User: The target is a DUF2653 domain-containing protein from Bacillales.

Target sequence: MRLDEQDIINAVCLNMSTRKQLEPADIEVVLHWDEEFGYSAEVFWGERSQVLIEANLLEAIEQFMFTQMGERVFRNQIKLDLEDEIVSYIET

Starting nanobody, numbered sequentially along the chain: EVQLVESGGGLVQPGRSLTLSCAASGFTLSGLGLGWYRQAPGKQRELVAAILGTFTRYADSVKGRFTISRDNAKNSIYLQMNSLRPEDTALYYCAAIDFEDRKEYWGQGTQVTVSS

Modelled complex:
């Protein structure tokens, strides 16, 4: 199973909306890859922002799969990759 | 000890309603991903309903008929099942998932049989 960049952005939005009690529409997400620091996300709401590290992205994908896909997946099944965009594969 | 215990299953006629309950002991349900799953003979276990925070999800086959809810004061999860059909016959399990700790809690299941 493959999640595209928008799927990952949606997962981060859902995670942050739950944590901060925000509406998903009020959240903006930018995904990053860095050769030294790996995958991350910048999350913006109002005049605030926060950086989520790779572990936070994997947790967000786990929650997304549970609530949006009805699937229980574990972090060792989730593989982030850099193609034309940041994507995720779910190994079953 | 830590456990989830389902109750409320039984034999009901098609078109009738049933409420399943799942009580947690030894841990708190607040903040966890909560779900009801079912497994019919010869089929794979499937998610019926899930709740995390304010977000809910239902299987397409039960949308509009089933409702998941929780009562934090009673540390319990519920599944209201309306307009029951023979294809809803299954062993129903409740589950709680702590995504932060990666711990899962599962009940032993309660049988629901919908038959004339």
């Amino acid at each position: 199973m493959r999640l595209d960049e928008q799927d990952i952005i949606n997962a981060v939005c859902l995670n942050m909306s739950t944590r901060k009690q925000l509406e998903p529409a009020d959240i903006e997400v930018v995904l990053h890859w860095d050769e030294e620091f790996g995958y991350s996300a910048e999350v913006f709401w109002g005049e605030r922002s926060q950086v989520l590290i790779e572990a936070n992205l994997l947790e967000a994908i786990e929650q997304f799969m549970f609530t949006q896909m009805g699937e229980r997946v574990f972090r060792n099944q989730i593989k982030l990759d850099l193609e034309d965009e940041i994507v995720s594969y779910i190994e079953t | 000890e830590v456990q989830l215990v389902e109750s409320g299953g039984g034999l009901v006629q098609p078109g009738r309603s049933l409420t399943l309950s799942c009580a947690a002991s030894g841990f708190t349900l607040s903040g966890l991903g909560l779900g009801w799953y079912r497994q019919a003979p010869g089929k794979q276990r499937e998610l019926v309903a899930a709740i995390l925070g304010t977000f809910t999800r239902y299987a397409d086959s039960v949308k509009g008929r089933f409702t998941i809810s929780r009562d934090n004061a009673k540390n319990s999860i519920y599944l209201q099942m309306n307009s029951l059909r023979p294809e809803d016959t299954a062993l129903y399990y409740c589950a709680a998932i702590d995504f932060e700790d990666r711990k899962e809690y599962w009940g032993q299941g309660t049988q629901v049989t919908v038959s004339s």

All structures and binding outcomes here are predicted rather than measured.

The binder's L34, in CDR1, only grazes the target's F66. True or false: the L34K variant is predicted to bind less tightly than the starting design.

Expert: True, far less tightly. No reliable binding pose emerges. Position 34 usually faces a nanobody's core, so a charge there may disturb the fold.

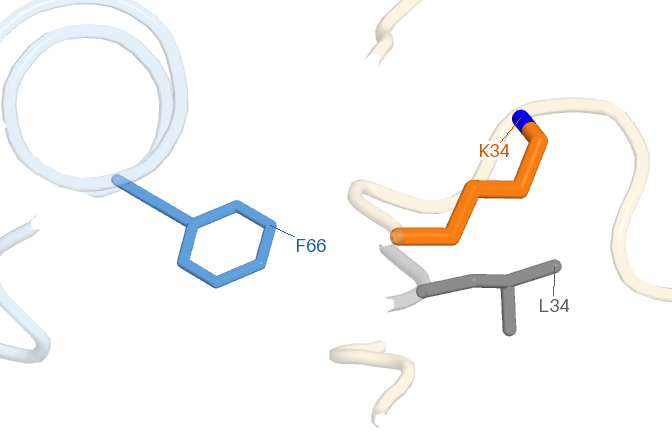
L34K near target F66, with the old side chain gray, the new one orange and target residues blue. Here and below, any dashes link polar atoms that lie close in one sampled model; the description keeps to bonds found in a majority of the models.

User: Binder E100, in CDR3, lightly touches target E59. True or false: relative to the parent, meaning the best design so far, E100L would favor binding.

Expert: False; it is predicted to disfavor binding strongly. The binder has no convincing placement, which such a marginal contact does not explain.

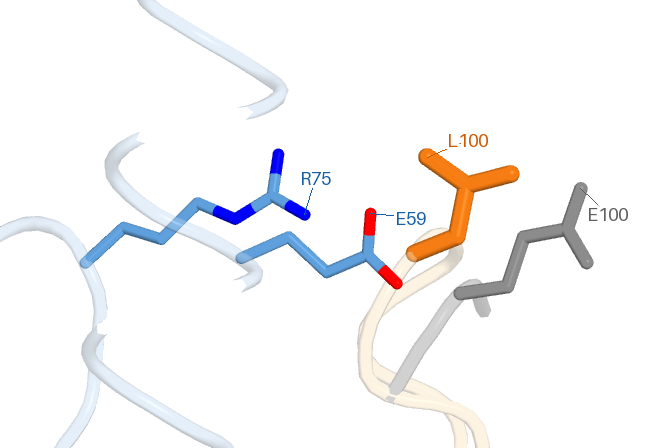
E100L beside target E59 and R75.

User: E104 in CDR3 lies against target R72 and F74, forming a salt bridge with R72. Is the E104L variant worse at binding?

Expert: Yes, it is predicted to be much worse, with no dependable pose. Leucine cannot pair with arginine's charge, so the lost salt bridge is the likely cause.

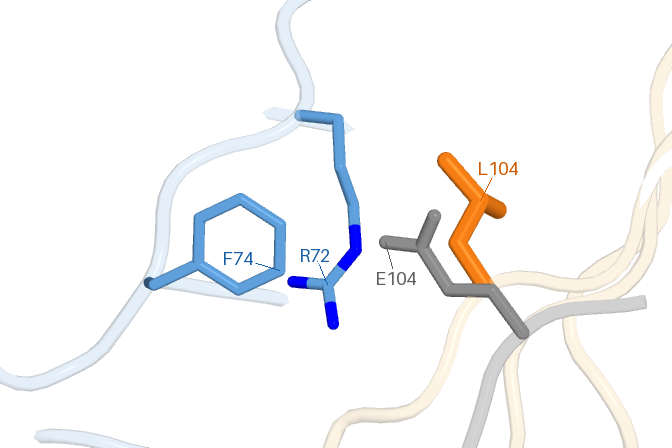
E104L overlaid on the parent's pose, with target R72 and F74.

User: F99 in CDR3 rests against target E62, Q63 and F66. Can you tell me whether F99H damages the interface?

Expert: Yes, predicted binding suffers badly, and the docking becomes uncertain. Histidine is smaller and more polar, and probably covers this stretch of helix less well.

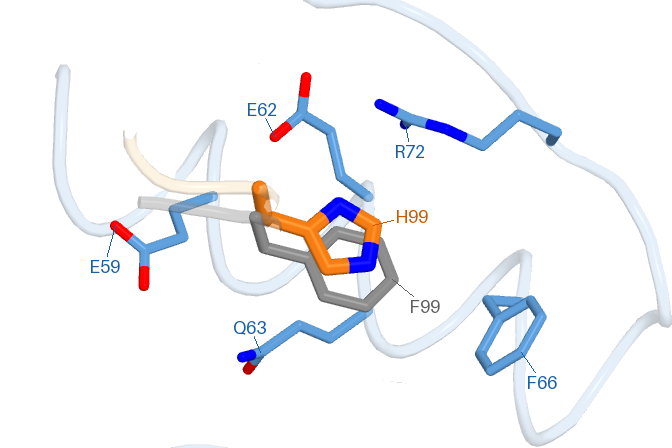
F99H overlaid on the parent's pose, with target E62, Q63 and F66.

User: In CDR2, L52 contacts target Q63 and T67, while R57 lies along T67, Q68 and M69 and hydrogen-bonds to the Q68 backbone. True or false: L52H with R57D strengthens binding.

Expert: False; predicted binding gets far weaker, and no trustworthy complex forms. Losing leucine's nonpolar surface or arginine's reach could be responsible, but the two effects cannot be separated.

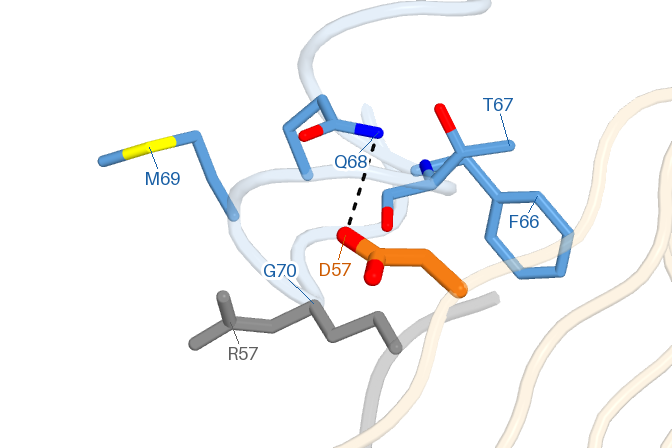
R57D beside target T67, Q68 and M69.

User: I51 in CDR2 grazes target F66, and binder E104 contacts F74 and pairs with R72. True or false: a variant with I51M and E104D binds less tightly than the parent.

Expert: False; it is predicted to bind more tightly and becomes the parent. D104 keeps the R72 salt bridge without the packing on R72 and F74, and M51 still only grazes F66. A shorter acid may hold the charge pair better, though neither mutation is tested alone.

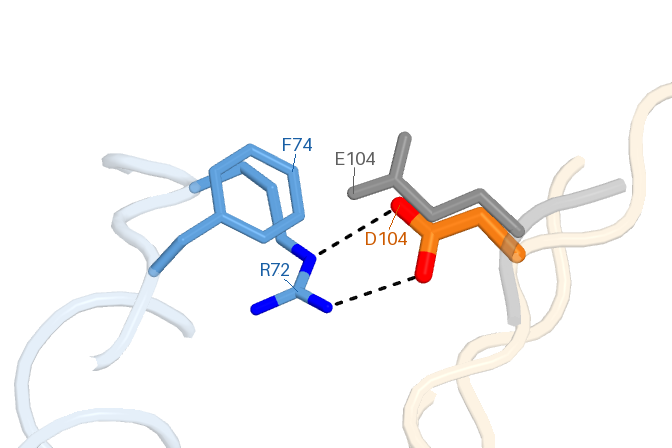
E104D beside target R72 and F74.

User: R102 in CDR3 leans on target R75, bringing two positive charges close. True or false: R102Q would favor binding.

Expert: True, by the prediction, and R102Q is carried forward. Glutamine still rests against R75, so it likely removes the repulsion while preserving the contact.

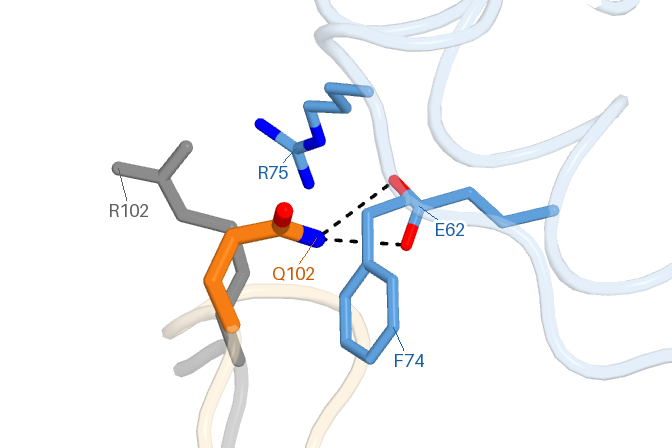
R102Q with target E62, F74 and R75.

User: F55 in CDR2 touches target L14 in this parent. Is the F55Y variant worse at binding?

Expert: No, predicted binding is about equivalent, and the parent keeps F55. Tyrosine retains the L14 contact and hydrogen-bonds to target S17, perhaps merely replacing a bond to water.

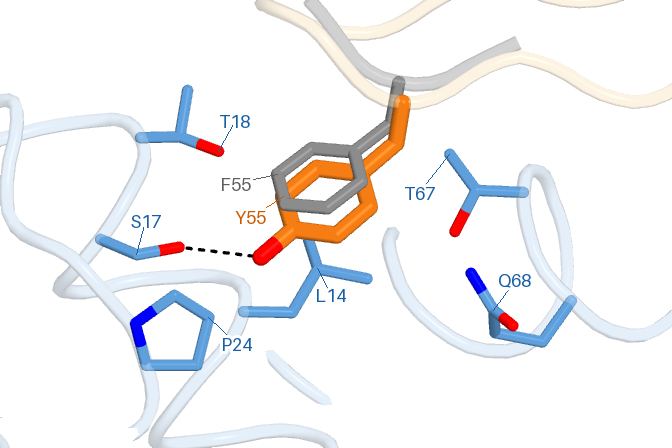
F55Y with target L14, S17 and their neighbors.

User: G33 in CDR1 makes only faint contact with target F66. Does G33L damage the interface?

Expert: Yes, binding is expected to suffer severely. The binder finds no reliable position, possibly because there is no room for leucine beside F66.

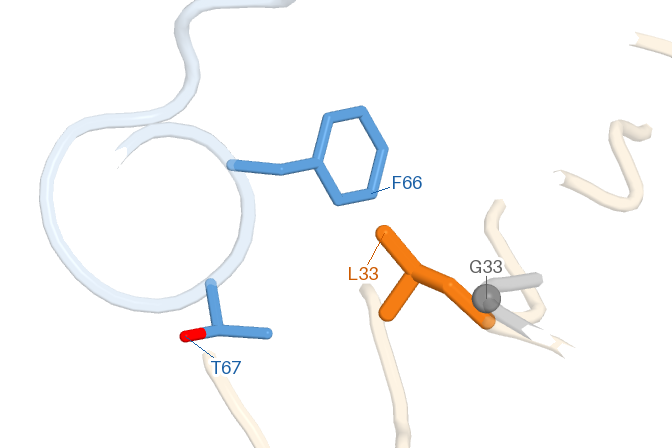
G33L near target F66 and T67.

User: Take the same glycine by target F66. True or false: G33N strengthens binding.

Expert: False; predicted binding gets much weaker, again without a credible pose. With both polar and nonpolar replacements faring poorly, glycine's small size or backbone freedom probably matters.

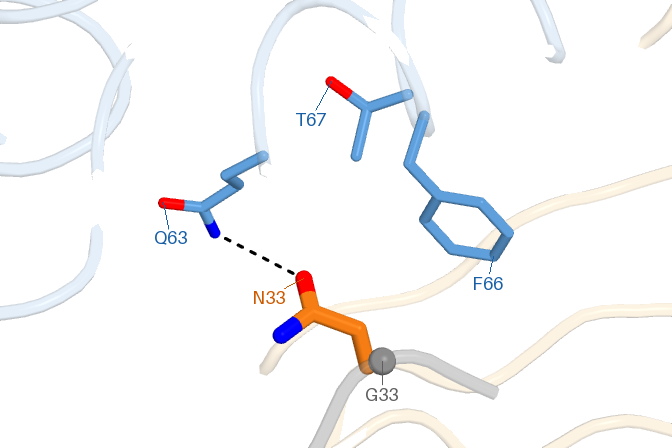
G33N near target Q63, F66 and T67.

User: Binder F99 now contacts target E59, E62, Q63 and F66, and its backbone hydrogen-bonds to R75. Binder D104 pairs with R72. True or false: F99K with D104Q binds less tightly than the parent.

Expert: True, far less tightly in the prediction, which leaves the complex unresolved. The variant removes both an aromatic ring and a charge pair, and either loss might be enough.

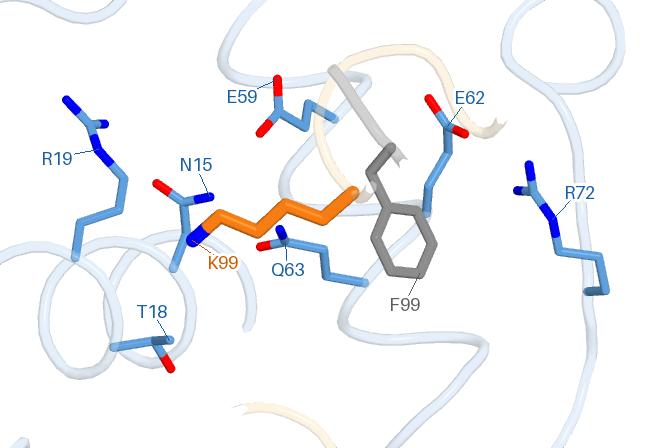
F99K overlaid on the parent's pose, with target E59, E62, Q63 and R72.

User: Binder Q102 rests against target R75. True or false: relative to the parent, Q102Y would favor binding.

Expert: False; it is predicted to disfavor binding greatly. Tyrosine still lies against R75 and even hydrogen-bonds to it, so the contacts do not explain the drop.

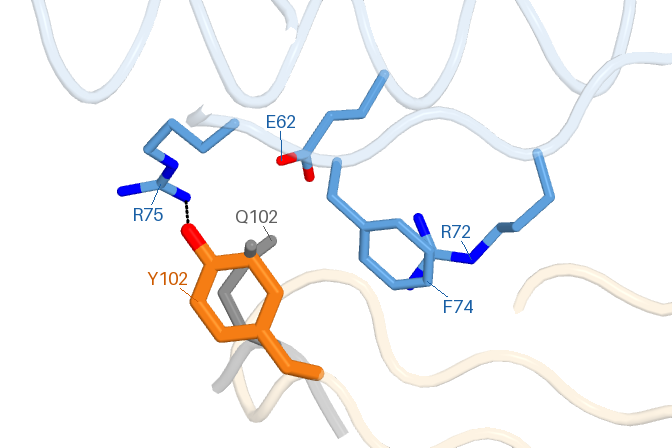
Q102Y with target E62, R72, F74 and R75.

User: Binder F55 touches target L14, and binder E100 skims E59 and R75. Is a variant with F55E and E100N worse at binding?

Expert: No, it is computed to be roughly equivalent, so the parent stays. E55 contacts target L14 and T67 and hydrogen-bonds to Q68, while N100 remains peripheral. Both positions seem to accept some polar replacements, unless the two effects cancel.

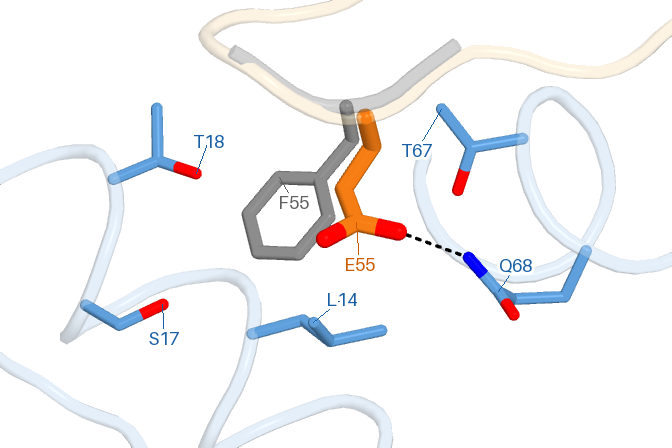
F55E with target L14, T67 and Q68.

User: Back at binder F99, which lies across target E59, E62, Q63 and F66, can you tell me whether F99D damages the interface?

Expert: Yes, predicted binding suffers heavily, with no settled pose. Aspartate gives up the ring's packing and would probably be repelled by E59 and E62.

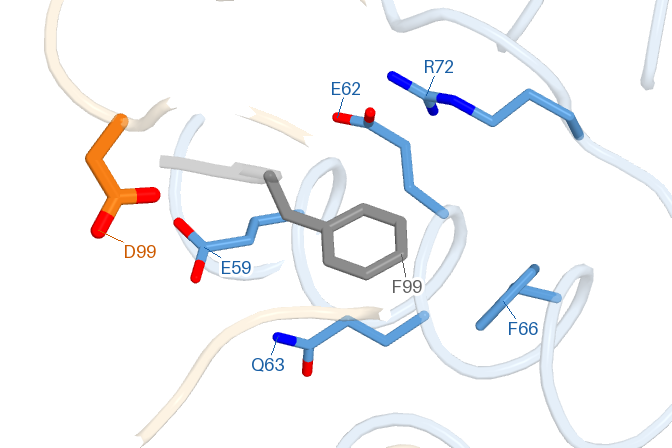
F99D overlaid on the parent's pose, with target E59, E62, Q63 and F66.

User: G35 in CDR1 brushes target F66, and binder D104 makes the R72 salt bridge. True or false: G35L with D104Y strengthens binding.

Expert: False; modelled binding gets far weaker, and the binder cannot be placed reliably. This fits the other variants lacking an acid at 104, although crowding from L35 may also contribute.

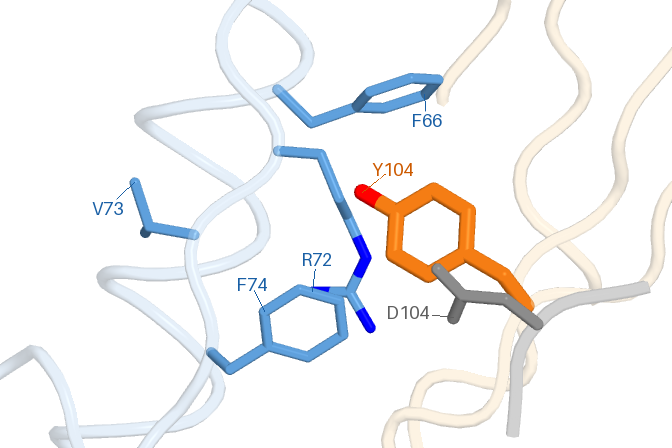
D104Y overlaid on the parent's pose, with target F66, R72 and F74.

User: I97 in CDR3 sits against target F66 and R72. True or false: the I97E variant binds less tightly than the parent.

Expert: True, it is predicted to bind much less tightly, with no clear arrangement. Although R72 offers a positive charge, burying an acid against F66 likely costs more than it gains.

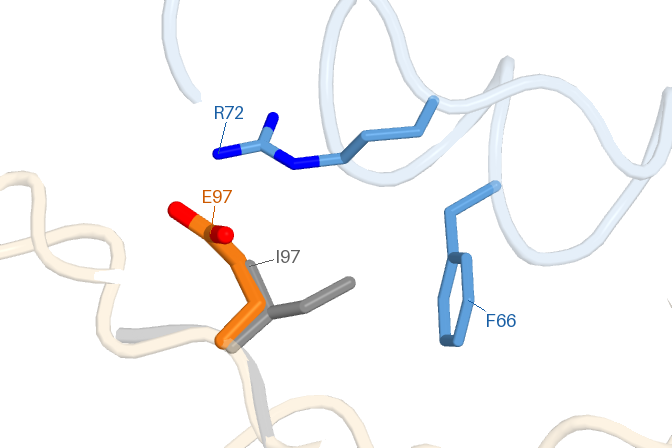
I97E overlaid on the parent's pose, with target F66 and R72.

User: Binder R57 still runs along target T67, Q68 and M69, hydrogen-bonding to the Q68 backbone. True or false: R57Y would favor binding.

Expert: True, predicted binding improves, and this variant becomes the parent. Y57 loses that hydrogen bond and lies against T67, M69 and G70. Its flat ring may fit the end of the helix better than a flexible, charged chain.

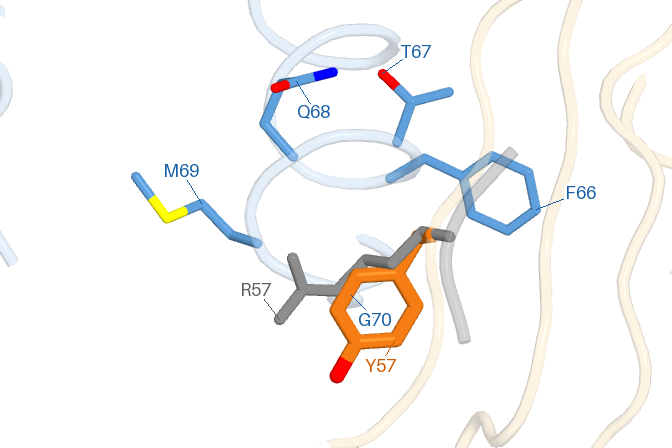
R57Y beside target F66 through G70.

User: With binder Y57 covering target T67, M69 and G70, is the Y57S variant worse at binding?

Expert: Yes, it is predicted to be worse, so Y57 stays. Serine hydrogen-bonds to the T67 backbone but loses the packing, suggesting that surface coverage matters more here.

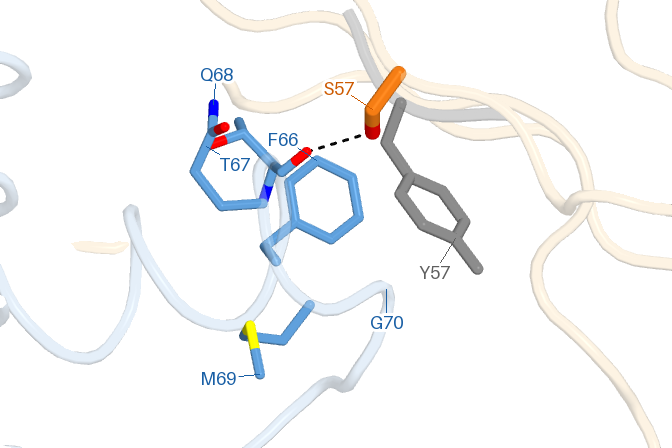
Y57S beside target F66 through G70.

User: Which design is best overall?

Expert: The one carrying I51M, R57Y, R102Q and E104D. It is predicted to bind far better than the starting design, and its interface is modelled with confidence.

Final sequence: EVQLVESGGGLVQPGRSLTLSCAASGFTLSGLGLGWYRQAPGKQRELVAAMLGTFTYYADSVKGRFTISRDNAKNSIYLQMNSLRPEDTALYYCAAIDFEDQKDYWGQGTQVTVSS

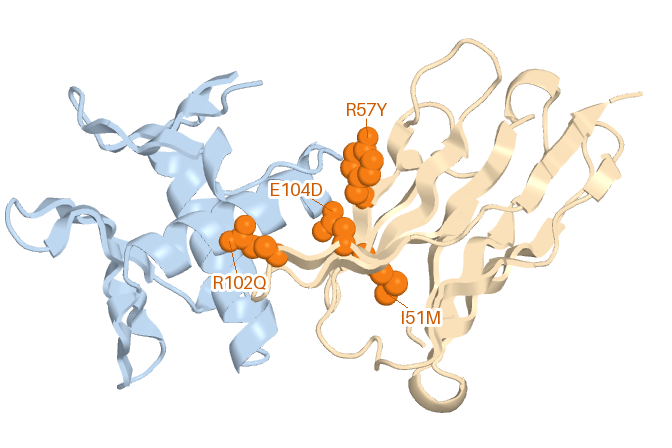
The final complex, with the target pale blue, the binder pale orange and side chains that differ from the start as orange spheres.

User: What does this target want from a binder?

Expert: The predictions favor a nonpolar surface around target F66, supplied by binder L47, A50, I97 and F99, with L52 against neighboring Q63 and T67. They favor phenylalanine at binder position 99, and tyrosine over arginine or serine at 57, where the target helix ends.

Along the following target loop, they favor an acid at binder position 104 to pair with R72; the best design has aspartate, which arrives together with M51. At 102 they favor neutral glutamine, which both touches and hydrogen-bonds to target R75 in the final model. Binder position 55 appears more forgiving.

They disfavor replacing the binder's F99 with polar or charged residues, putting lysine at 34 or glutamate at 97, enlarging G33, removing the acid at 104, and placing leucine at 100 or tyrosine at 102. An added hydrogen bond alone is no sign of better predicted binding.